Reshaping a nanobody against flagellin modification protein A

The surface this nanobody covers on bacterial flagellin modification protein A is largely hydrophobic: several helices flank a strand whose backbone is open to hydrogen bonding, with a polar loop at the rim. All structures and outcomes here come from computation, and none is measured.

Target sequence: MFSQRMIRHFKQQGHGNLIHVSSIQGITAPKFEHYVGTSMVSPIEYSAIKAGLIAVTRYLAKYCKGNNIRVNCISPGGILDNQPESFLEKYRESCNDKGMLDAEDVVGALLFLLSDHTQYLTGQNIIIDDGWSL

Starting nanobody: QVQLQESGGGLVQAGGSLRLSCAASGTIYSSNIMGWYRQAPGKERELVASIFSNGITYYADSVKGRFTISRDNAKNTVYLQMNSLKPEDTAVYYCAVYDIFPEYGVVGLDYWGQGTQVTVSS

Residues are numbered sequentially along each chain, not by an antibody scheme. At the start, the binder's CDR3 loop pairs with the target strand at Ile19 and Val21, while CDR2 and the framework cover the helix bearing the target's Val107, Leu110 and Leu111. Each variant is built on, and compared with, the best design so far.

1. Problem: The binder's Phe101, in CDR3, rests on the target's Phe2 and Met6. Does F101L favour or disfavour predicted binding? Solution: It disfavours it, and the edit is dropped. No reliable bound structure emerges. Leucine is hydrophobic too, but may lack the broad, flat face needed to cover both residues.

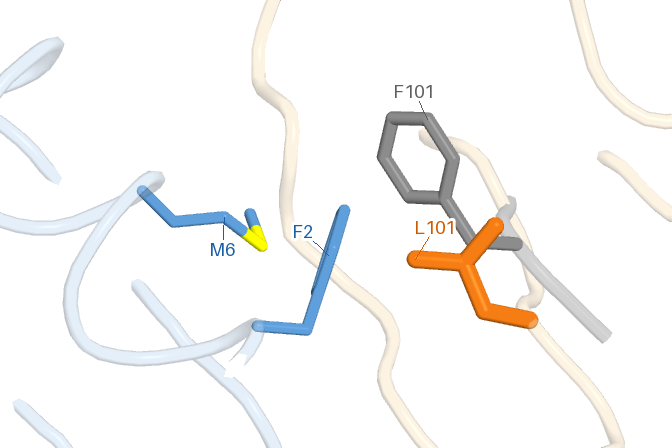
F101L beside the target's Phe2 and Met6, with the old side chain gray, the new one orange and target residues blue. Dashes in these pictures mark polar contacts in a single prediction; some don't hold up in repeat predictions, and the text doesn't count them.

2. Problem: The binder's Tyr58, in CDR2, lies against the target's Leu111, and its Tyr104, in CDR3, against Phe2. Is predicted binding worse or better with Y58K+Y104E? Solution: Worse, so both tyrosines stay. The complex cannot be placed with confidence. Charges probably suit these greasy patches poorly, though either edit could be responsible.

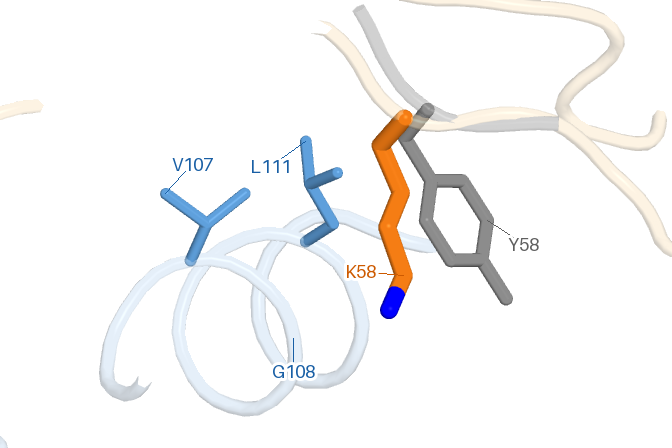
Y58K with the target's Val107, Gly108 and Leu111.

3. Problem: The binder's Phe101 spans the target's Phe2 and Met6. How does F101M change modelled binding? Solution: It erodes binding and is discarded. Again the binding position is uncertain. Since flexible methionine falls short as leucine does, the aromatic ring seems to matter.

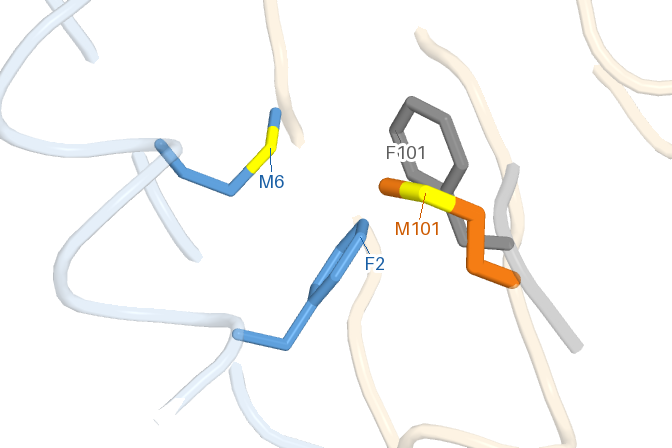
F101M near the target's Phe2 and Met6.

4. Problem: The binder's Ser50, in CDR2, touches the target's Leu111, and its Leu109, in CDR3, sits on Met6, His9 and Phe10. Would S50Y+L109D tighten or loosen the predicted grip? Solution: Loosen it, and neither edit is kept. No dependable arrangement is found. Tyrosine may crowd a small site, or aspartate may resist burial; the pairing leaves this open.

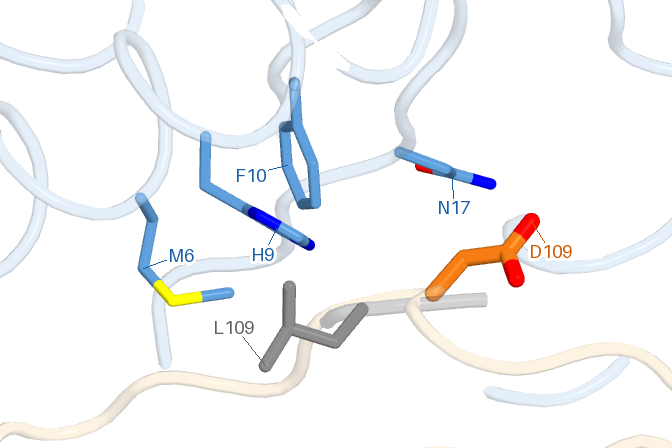
L109D among the target's Met6, His9, Phe10 and Asn17.

5. Problem: In CDR3, the binder's Tyr98 packs against the target's Leu114 and hydrogen-bonds to its backbone, while Gly105 pairs backbone to backbone with the target's Val21. What is the computed consequence of Y98H+G105N? Solution: Enhanced binding, and both edits are carried forward. His98 still touches Leu114 but loses the hydrogen bond. Asn105 keeps the backbone pairing, packs against the target's Val21 and Leu53, and hydrogen-bonds to its Lys50. These additions plausibly explain the gain, although neither edit is tested alone.

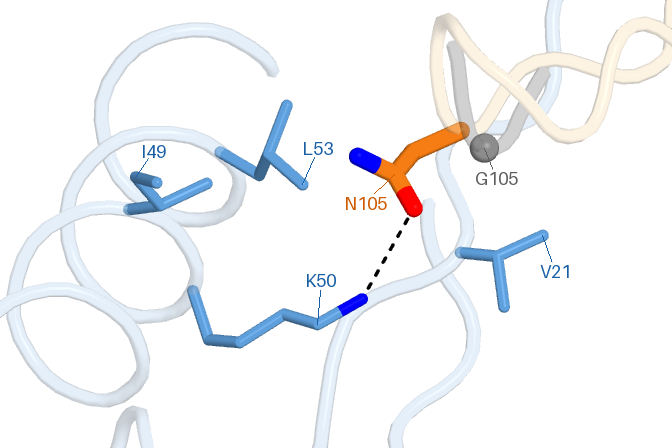
G105N with the target's Val21, Ile49, Lys50 and Leu53.

6. Problem: The binder's Phe52, in CDR2, covers the target's Val107 and Leu110, and its Gly108, in CDR3, just grazes Met6, Phe10, Asn17 and Leu18. Is the F52W+G108T version a better predicted binder than the best design so far? Solution: No, it is a far poorer one and is set aside. Its placement on the target is unreliable. Both edits add bulk, so crowding at either site is plausible.

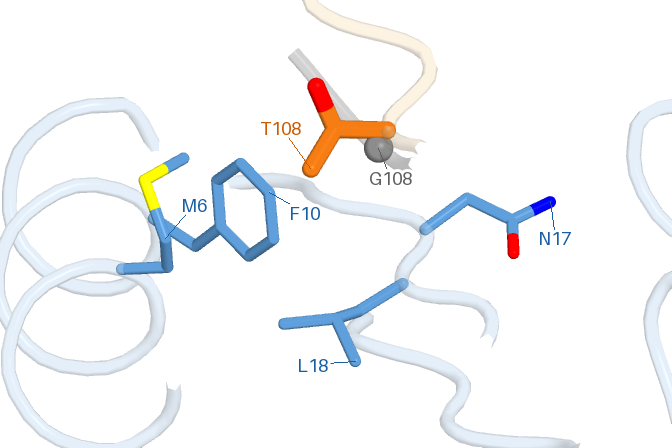
G108T beside the target's Met6, Phe10, Asn17 and Leu18.

7. Problem: The binder's Phe101 contacts the target's Phe2 and Met6, and its Tyr104 also meets Phe2. Does F101I+Y104R favour or disfavour modelled binding? Solution: It strongly disfavours it, so both rings remain. The new residues still reach Phe2, but Ile101 misses Met6. Elsewhere, the binder's Trp112 gains the target's His15, while its Ser50 leaves Leu111. Losing aromatic cover probably hurts, though the cost cannot be divided between the edits.

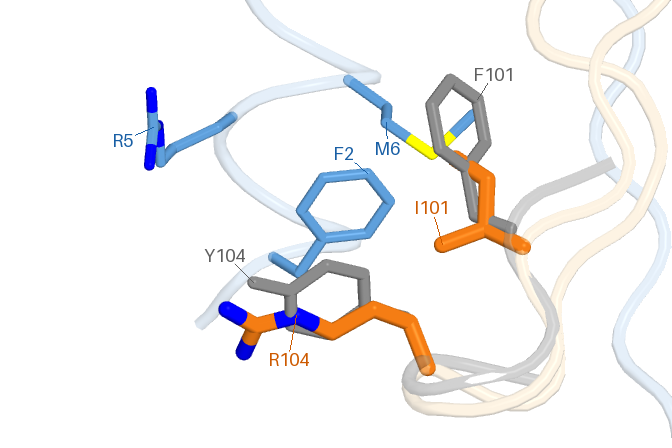
F101I+Y104R with the target's Phe2, Arg5 and Met6.

8. Problem: The binder's Asp110, in CDR3, has no lasting contact with the target. Is predicted binding worse or better with D110S? Solution: Far better, and this variant becomes the best design so far. Ser110 makes no stable contact either, so contacts do not explain the gain. Removing a negative charge may help the loop settle into its bound shape.

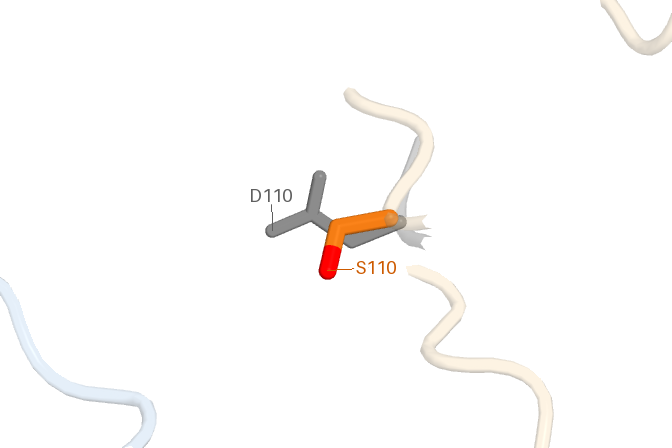
D110S, with no target residue near enough to be drawn.

9. Problem: The binder's Gly108 now only brushes the target's Met6 and Asn17. How does G108M change computed binding? Solution: It erodes binding, so glycine stays. Met108 packs against the target's Met6 and Phe10, and the binder's Leu109 gains a backbone hydrogen bond with Asn17. However, the binder's Val106 and Leu109 lose Met6, and its Val107 loses Leu114. The added side chain seems to displace its neighbours.

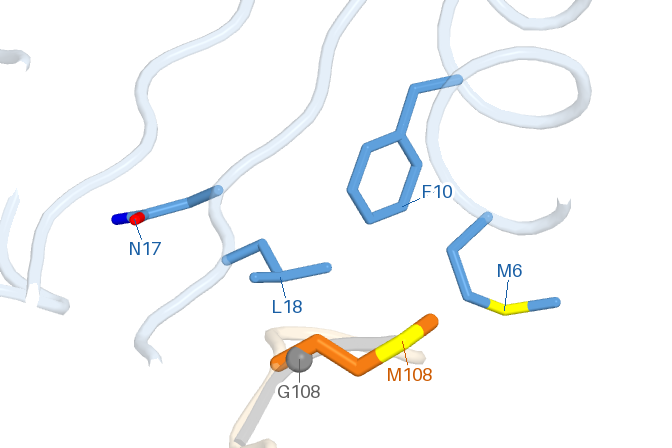
G108M among the target's Met6, Phe10, Asn17 and Leu18.

10. Problem: The binder's Leu109 lies on the target's Met6 and Phe10. Would L109K tighten or loosen the predicted grip? Solution: Neither, likely, and leucine is retained. Lys109 packs against Met6 and His9, while the binder's Val106 loses Met6. Lysine's long hydrocarbon stem may stand in for leucine while its charge reaches water, something the short aspartate tried earlier could hardly manage.

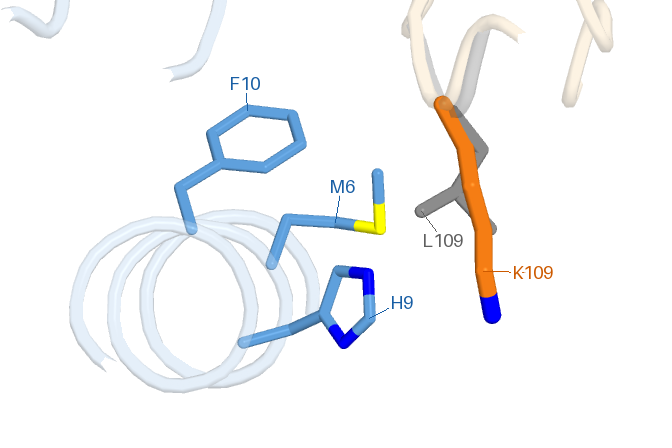
L109K beside the target's Met6, His9 and Phe10.

11. Problem: The binder's Gly108 makes only glancing contact with the target's Met6 and Asn17. What is the computed consequence of G108V? Solution: Greatly reduced binding, and the edit is dropped. Val108 meets the target's Met6, Phe10 and Leu18, but the binder's Val106 again loses Met6 and its Val107 loses Leu114. Together with the methionine and threonine variants, this suggests that the loop needs glycine's small size or backbone freedom here.

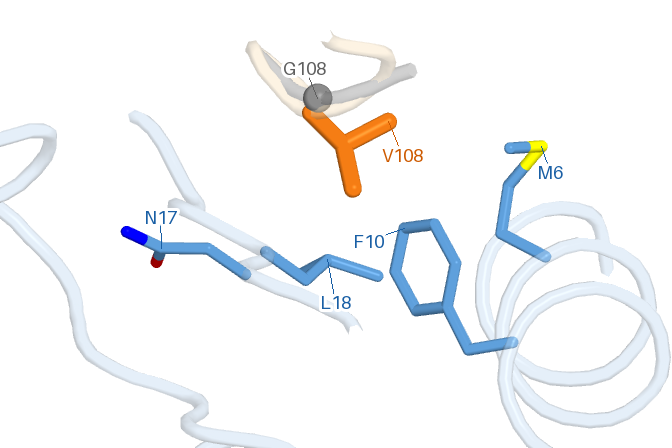
G108V with the target's Met6, Phe10, Asn17 and Leu18.

12. Problem: The binder's Tyr58 now covers the target's Val107 and Leu111, and its Tyr104 rests on Phe2. Is the Y58S+Y104F version a better predicted binder than the best design so far? Solution: No, it is poorer and is not kept. Phe104 preserves the Phe2 contact, whereas Ser58 scarcely reaches the helix. The lost cover at position 58 is the likelier cause, though it is not isolated.

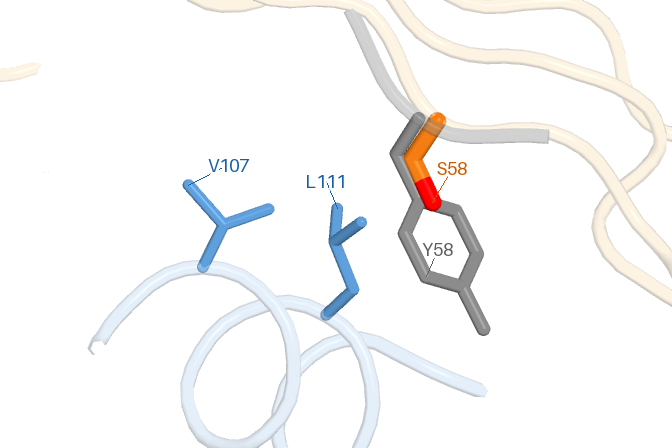
Y58S beside the target's Val107 and Leu111.

13. Problem: The binder's Asn105 engages the target's Val21, Lys50 and Leu53, and its Val107 pairs with the Ile19 backbone while touching Leu110 and Leu114. Does N105G+V107I favour or disfavour modelled binding? Solution: It disfavours it, and both edits are discarded. The backbone pairings survive, but Gly105 gives up asparagine's side-chain contacts and Ile107 loses Leu114. Either loss could account for the decline.

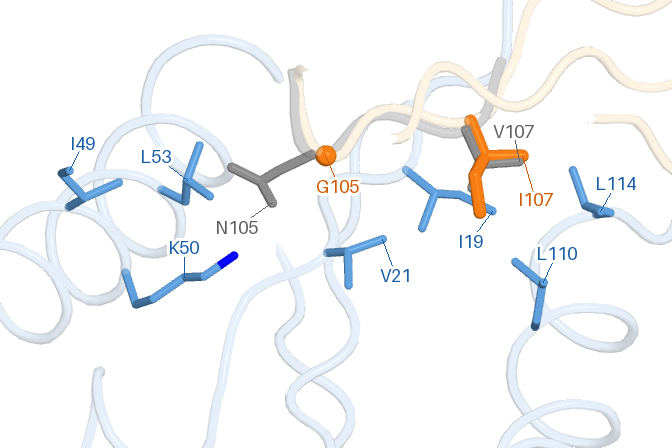
N105G+V107I with the target's Ile19, Val21, Lys50, Leu53, Leu110 and Leu114.

14. Problem: The binder's Asp99, in CDR3, forms no persistent contact with the target. Is predicted binding worse or better with D99F? Solution: Better, and the edit is carried forward. Phe99 has no consistent target contact either, so the reason is unclear. As with D110S, an acid leaves CDR3, which hints at an effect on charge or loop shape.

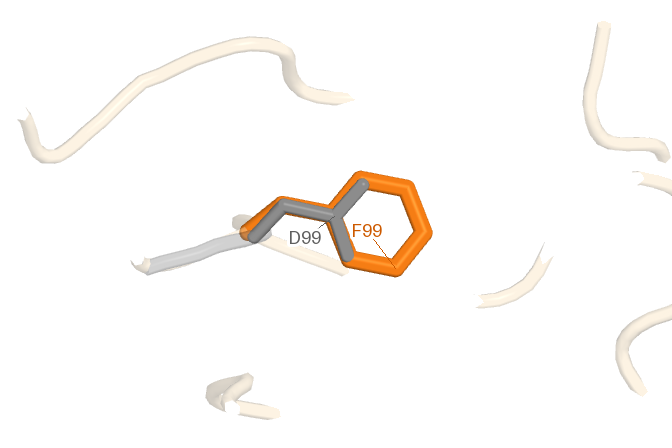
D99F, with no target residue close enough to appear.

15. Problem: The binder's Tyr104 leans on the target's Phe2. How does Y104W change computed binding? Solution: It leaves binding about as is, so tyrosine stays. Trp104 also packs against Phe2, and its larger ring apparently adds nothing useful.

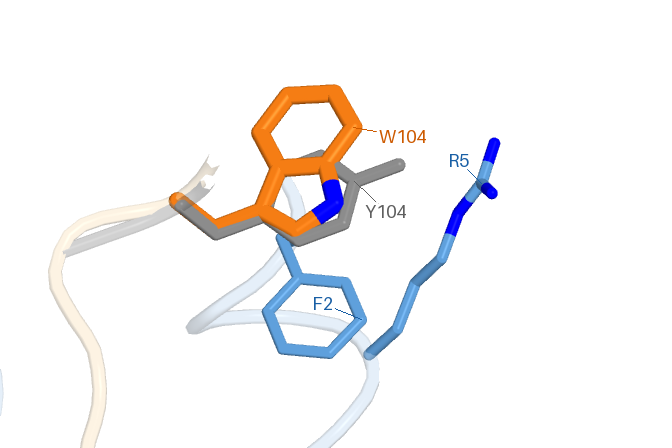
Y104W near the target's Phe2 and Arg5.

The best design overall is variant 14, which carries Y98H+D99F+G105N+D110S. It is predicted to bind far better than the starting nanobody, with a confidently modelled interface.

Final nanobody: QVQLQESGGGLVQAGGSLRLSCAASGTIYSSNIMGWYRQAPGKERELVASIFSNGITYYADSVKGRFTISRDNAKNTVYLQMNSLKPEDTAVYYCAVHFIFPEYNVVGLSYWGQGTQVTVSS

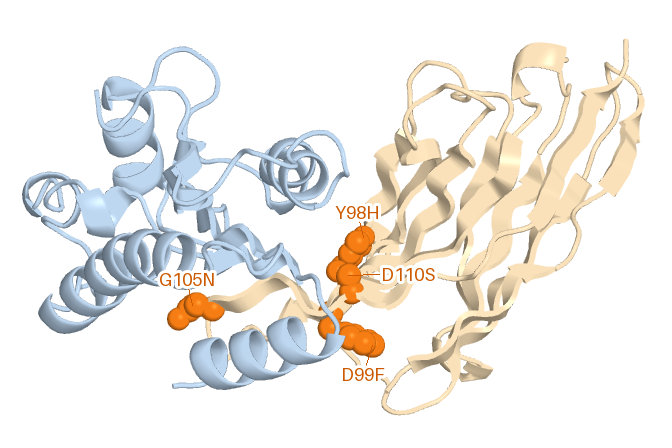
The final complex, with the target pale blue, the binder pale orange and side chains that differ from the start as orange spheres.

For this target, the predictions favour a CDR3 that pairs its backbone with the target's Ile19 and Val21 through binder positions 107 and 105. The best design has valine at 107 and asparagine at 105, the latter reaching the target's Lys50 and Leu53. Around the target's Phe2, the predictions favour phenylalanine at binder position 101 and accept tyrosine or tryptophan at 104.

The binder's Phe52 and Tyr58 supply aromatic cover for the target's Val107, Leu110 and Leu111, and its His98 meets Leu114. At the rim, the binder's Glu44 hydrogen-bonds to the target's His117 and its Arg45 forms a salt bridge with Asp116, though no variant tests these.

The predictions argue against replacing the binder's Gly108, trading its interface rings for small, aliphatic or charged side chains, or keeping aspartate at 99 and 110. Position 109 accepts leucine or lysine. New contacts appear to be worth little when they disturb the surrounding fit, and residues that make no steady contact can still matter greatly.